Student: Which surface of the target does this nanobody cover? The target is a bacterial HicA family toxin from a type II toxin-antitoxin system.

Target sequence: MKLPVVSSADVERVLKKTGFKYAPKRERGSHKAFYKEESGKKRLVIVPERKSIPKGTLMAILEQAGLSREEFIEILKR

Starting nanobody: QVQLVESGGGLVQAGGSLRLSCAASGFTISSSVMHWYRQAPGKEREWVAAIIARDGNTHYADSVKGRFTISRDNAKNTVYLQMNSLKPEDTAVYYCNVQRLDSDRGGGNYWGQGTQVTVSS

The two are predicted to dock like this:
Amino acid sequence: MKLPVVSSADVERVLKKTGFKYAPKRERGSHKAFYKEESGKKRLVIVPERKSIPKGTLMAILEQAGLSREEFIEILKR
Amino acid sequence: QVQLVESGGGLVQAGGSLRLSCAASGFTISSSVMHWYRQAPGKEREWVAAIIARDGNTHYADSVKGRFTISRDNAKNTVYLQMNSLKPEDTAVYYCNVQRLDSDRGGGNYWGQGTQVTVSS
Repeated sequence: MKLPVVSSADVERVLKKTGFKYAPKRERGSHKAFYKEESGKKRLVIVPERKSIPKGTLMAILEQAGLSREEFIEILKR
Repeated sequence: QVQLVESGGGLVQAGGSLRLSCAASGFTISSSVMHWYRQAPGKEREWVAAIIARDGNTHYADSVKGRFTISRDNAKNTVYLQMNSLKPEDTAVYYCNVQRLDSDRGGGNYWGQGTQVTVSS
């Protein structure tokens, strides 16, 4: 299954639906940090602000988020 | 080819300090997010700290906040983890990890081989 072309806003929407929250306002520049806590551990995902996320960058985001391609695409449609 | 080589691990007494290094080659860290992870025996790998190398913005896991400092030197293409006030619970293999922010092709995420940190009581 081929990854769609998505914006950073699309990725952020999917992350929020899977339980990630925007990190505190210490960020500068074009990147946003999202975190999710599971079993007392924190998982961090960094999303560059872009109209179109490069495919390799998207794959890295999904891996860090613990999402499969299929899960991402399904949630994106919601 | 992307390569990450960790160094600086070792045996240290509780309350002590260590500085880990991660030398990167095959890419420029200034276009990436650099992470440290750790894995204790029999446990899942856990995220420790991250730095957005272009901006210097940092993030830390709650368990290390205030004790560990991640930093980078873009000219040396190297990331560091200064670990202070070490506890036996910090004993783990520490891994450097890159999240590339501008990869058009597959392989935006790479791992080093790790360096052992052992904190004795």

Tutor: Numbering each chain sequentially, without an antibody scheme, it covers the target's strand residues H31, K42, L44, I46 and P48, plus the helix bearing G56, T57, A60, E63 and Q64. CDR3 lies along that helix, while CDR1, CDR2 and the framework meet the strands. The structures and binding effects here, however plausible, are computed rather than measured.

Student: The first variant combines N57E in CDR2 and R100P in CDR3. What happens?

Tutor: Binder N57 grazes target E27 and R28, and R100 grazes target T57. The pair gives a predicted gain and becomes the current lead. E57 hydrogen-bonds to target H31, while P100 rests on target A60 and bonds through its backbone to T57. Proline may stiffen the loop, but neither edit alone can take credit.

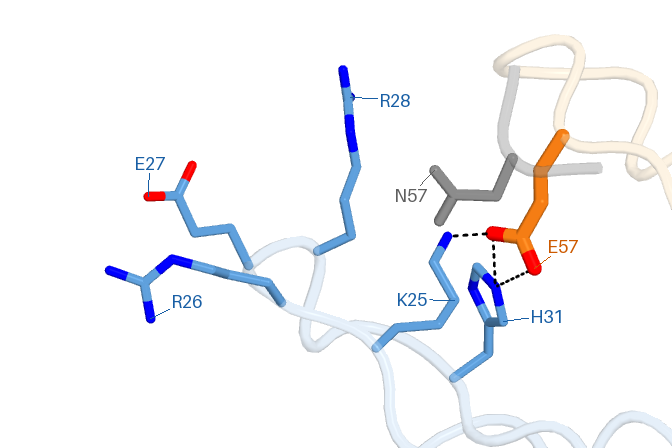
N57E beside target E27, R28 and H31, with the old side chain gray, the new one orange and target residues blue. Each close-up shows one of several predicted models, with close polar atoms joined by dashes; the discussion ignores those that don't recur across predictions.

Student: What about E57S?

Tutor: The glutamate bonds to target H31. Predicted binding is reduced. Serine only brushes target E27, and binder L101 loses its backbone bond to target T57, so the cost may not be purely local.

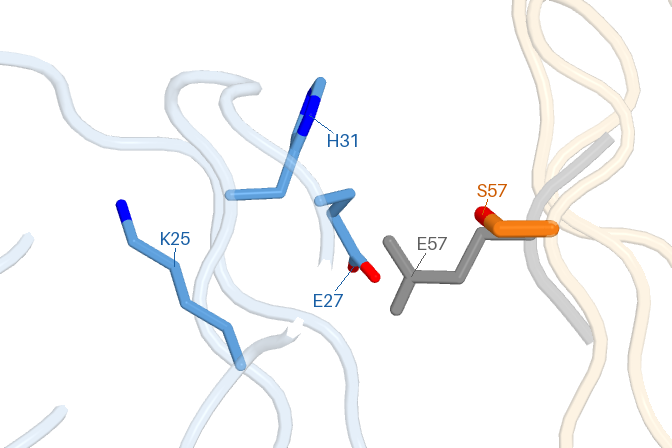
E57S near target K25, E27 and H31.

Student: And Y110R, in CDR3?

Tutor: The tyrosine has no lasting contact with the target. The edit is computed to be favorable and joins the current lead. R110 lies against target A60 and forms a salt bridge with E63, as binder N109 gives up both. A long, positive side chain probably suits this acidic spot better.

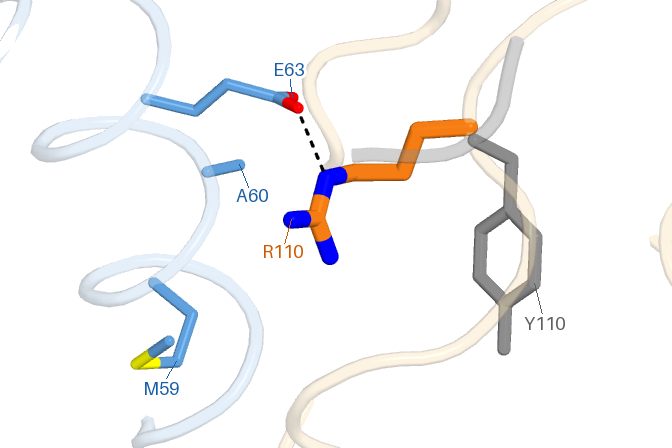
Y110R near target M59, A60 and E63.

Student: How does D104T fare?

Tutor: The aspartate skims target P54, K55 and G56. The edit is predicted to be neutral and is left behind. Threonine skims the same residues, suggesting that neither side chain contributes much.

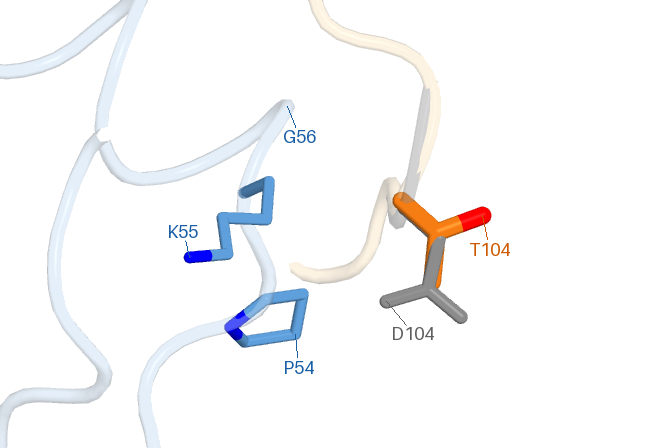
D104T near target P54, K55 and G56.

Student: What does L101R do?

Tutor: The leucine packs against target P48, and its backbone bonds to T57. The predicted loss is large. Arginine finds hydrogen bonds to target S30 and R50, but loses both original contacts and puts its positive charge near R50's. Repulsion and lost hydrophobic packing likely outweigh the new bonds.

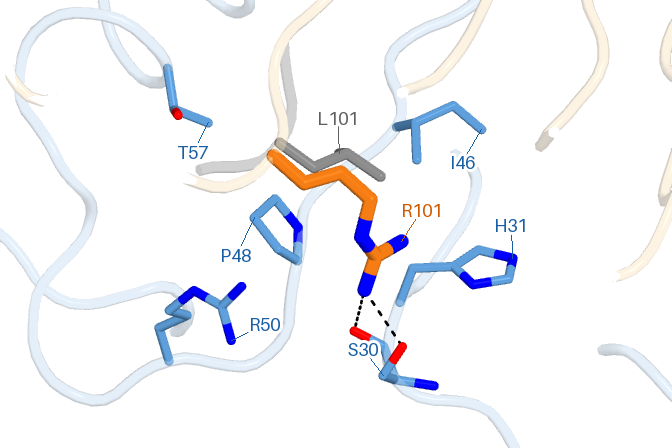
L101R among target S30, H31, P48, R50 and T57.

Student: Suppose CDR2 takes A50D and D55S together?

Tutor: Binder A50 lightly touches target L44, and D55 lightly touches target H31. This variant is expected to be a much weaker binder. It has no reliable modelled placement, so its contacts are unknown. Burying a charge beside leucine could be costly, but the two edits cannot be separated.

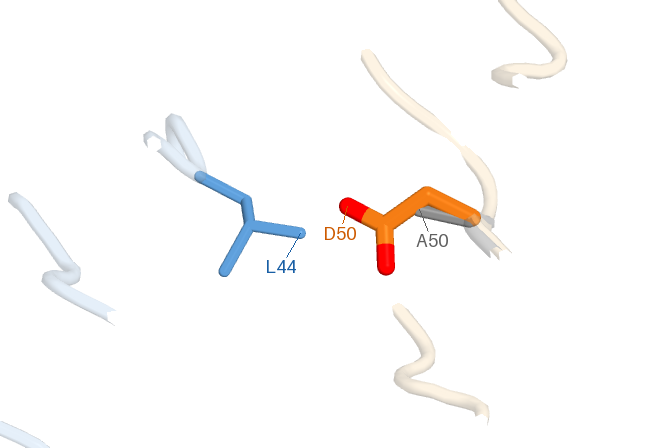
A50D near target L44, with the variant laid onto the earlier design's pose.

Student: What about S103G with G106L?

Tutor: S103 sits against target G56 and makes backbone bonds to G56 and T57, while G106 grazes target G56 and M59. Together the edits are computed to be unfavorable. G103 merely brushes T57, L106 finds no steady partner, and binder L101 and D102 lose their bonds to T57. Glycine may loosen the loop, though either edit could be responsible.

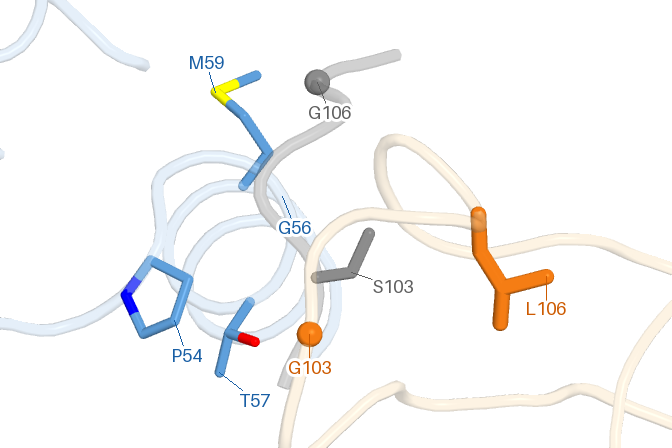
S103G and G106L near target G56, T57 and M59.

Student: And E57S again, now that the current lead carries R110?

Tutor: Here the glutamate lies against target K25 and bonds to H31. Predicted binding is essentially unchanged, and E57 stays. Serine again only brushes target E27, but binder H59 gains a bond to that residue, perhaps compensating. The glutamate's value seems to depend on context.

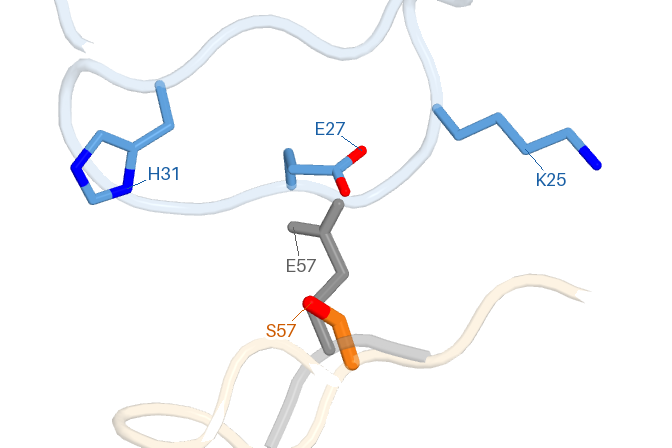
E57S beside target K25, E27 and H31.

Student: How about H59I, also in CDR2?

Tutor: In the current lead, this histidine packs against target Y35 and L44 and hydrogen-bonds to Y35. The edit is predicted to be strongly deleterious. Isoleucine makes only glancing contacts, and binder W47 and I52 lose their packing on target K42 and I46. A flat, polar ring apparently fits these strands better than a branched hydrocarbon.

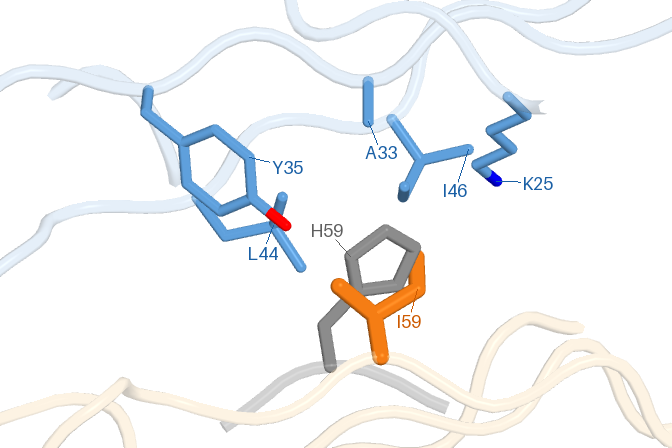
H59I near target A33, Y35, L44 and I46.

Student: What happens with P100W?

Tutor: The proline rests on target A60, with its backbone bonded to T57. The result is a predicted loss. Tryptophan still reaches A60, but the backbone bond goes, as does binder Y37's packing on target Q64. Its bulk may shift the loop.

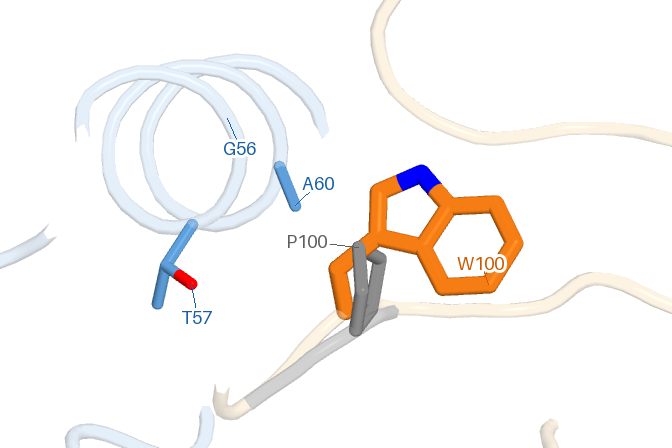
P100W near target G56, T57 and A60.

Student: And something smaller, P100N?

Tutor: Against the same proline contacts with T57 and A60, predicted binding is reduced. Asparagine hardly touches either, and binder R110 loses its salt bridge to target E63. Bulk alone therefore seems not to explain this position.

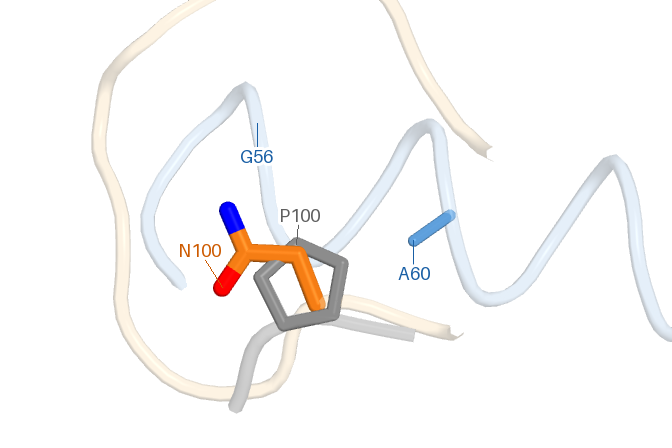
P100N near target G56 and A60.

Student: What does R105H change?

Tutor: The arginine only grazes target G56. The edit is computed to make little difference and is not kept. Histidine grazes G56 too, so this position probably lies at the edge of the interface.

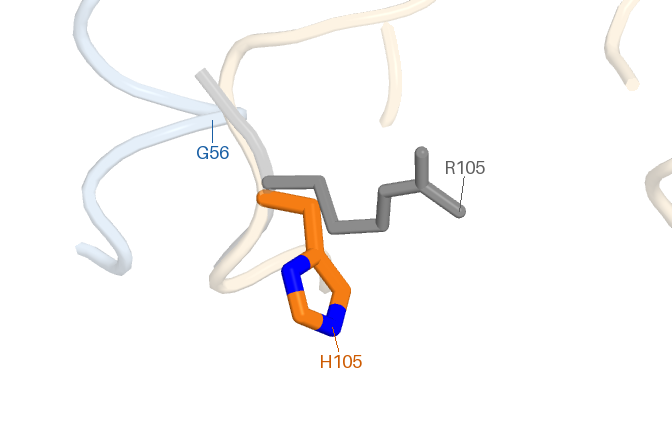
R105H near target G56.

Student: What about E57P?

Tutor: It removes the glutamate that touches target K25 and bonds to H31. This is predicted to be neutral, so E57 remains. Proline packs against target E27, and binder L101 picks up H31, which may offset the missing bond.

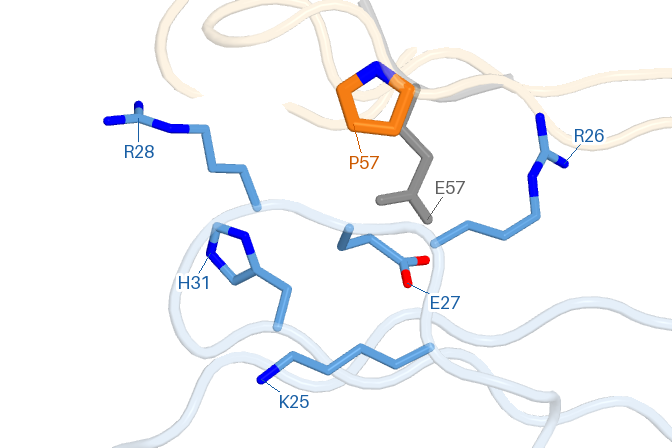
E57P near target K25, E27 and H31.

Student: And D102S?

Tutor: The aspartate has a salt bridge with target R50 and a backbone bond to T57. Predicted binding is about unchanged, and the current lead stands. Serine gives up the bridge but keeps the backbone bond, which suggests the bridge adds little.

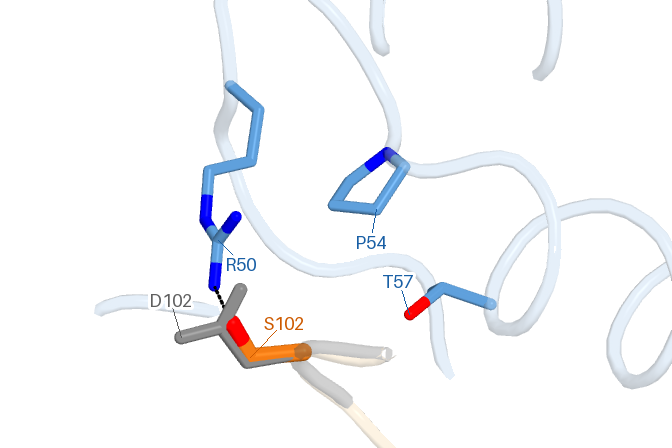
D102S near target R50, P54 and T57.

Student: How does P100Q compare?

Tutor: It replaces the proline that packs on target A60 and bonds to T57, and the variant is expected to be a weaker binder. Glutamine keeps the bond but loses the packing, and R110's salt bridge disappears. All three replacements also pull binder Y37 off target Q64, so proline's compact, rigid ring plausibly sets how the binder sits on the helix.

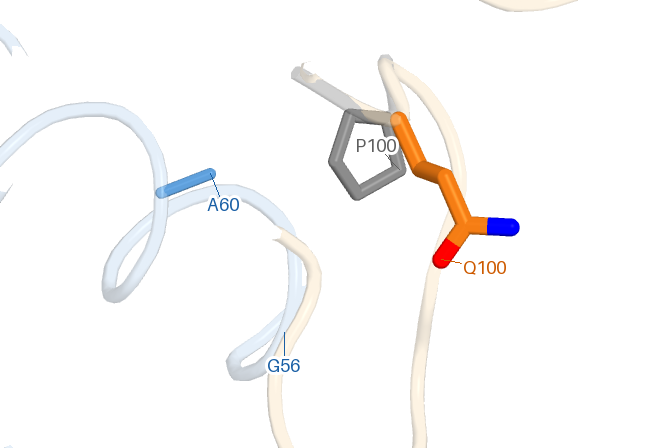
P100Q near target G56 and A60.

Student: What about an aromatic residue, with R105Y?

Tutor: The arginine has just its light touch on target G56. There is no real predicted gain or loss, and R105 stays. Tyrosine makes the same faint contact, as one would expect at a peripheral position.

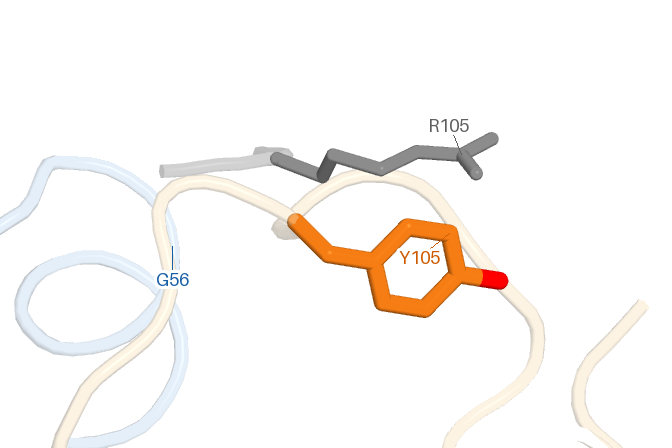
R105Y near target G56.

Student: And G106E?

Tutor: The glycine sits loosely by target G56 and M59. Predicted binding is improved, and the edit enters the current lead. Glutamate packs against target L3, K55 and M59 and forms a salt bridge with R69. Its length and charge likely suit this patch, where leucine, tried alongside S103G, finds no hold. Binder H59 loses target Y35 here, so that contact appears dispensable.

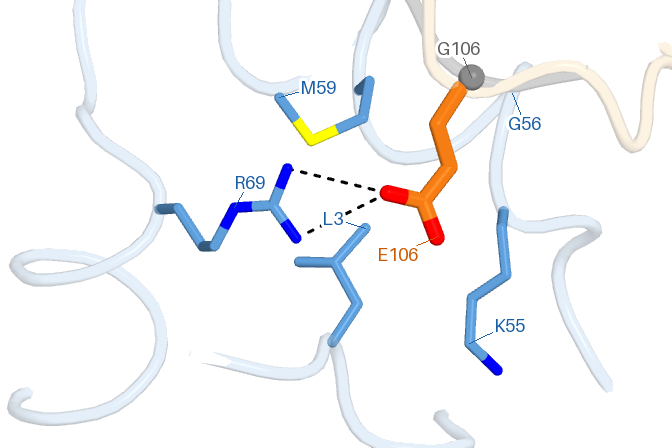
G106E among target L3, K55, G56, M59 and R69.

Student: Which design is best overall?

Tutor: That one, carrying N57E, R100P, Y110R and G106E. It is expected to be a much stronger binder than the start, and its interface is modelled with confidence.

Final nanobody: QVQLVESGGGLVQAGGSLRLSCAASGFTISSSVMHWYRQAPGKEREWVAAIIARDGETHYADSVKGRFTISRDNAKNTVYLQMNSLKPEDTAVYYCNVQPLDSDREGGNRWGQGTQVTVSS

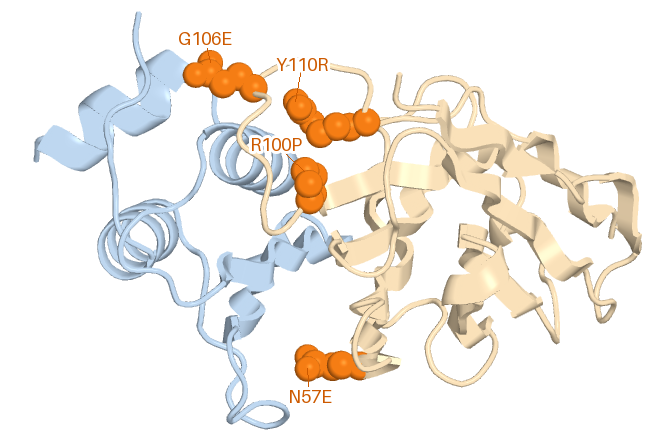
The whole final complex, with the target pale blue, the binder pale orange and the side chains that differ from the start as orange spheres.

Student: So what does this target want from a binder?

Tutor: The predictions favor a CDR3 whose backbone, from 100 to 103, bonds to the start of the target's helix at G56 and T57. They favor proline at 100 against target A60, hydrophobic leucine at 101 against P48, and keeping S103. Long charged side chains suit the flanks, with binder E106 reaching target R69 and R110 reaching E63. Binder H35, Y37, N97 and Q99 surround target Q64.

On the strands, they favor keeping binder H59 and W47 against target L44, with V33 and I52 against I46. Binder positions 102, 104 and 105 tolerate the replacements tried, and 57 often does. They disfavor replacing P100, placing a positive charge at 101 near target R50, putting isoleucine at 59, and making the paired edits A50D with D55S or S103G with G106L.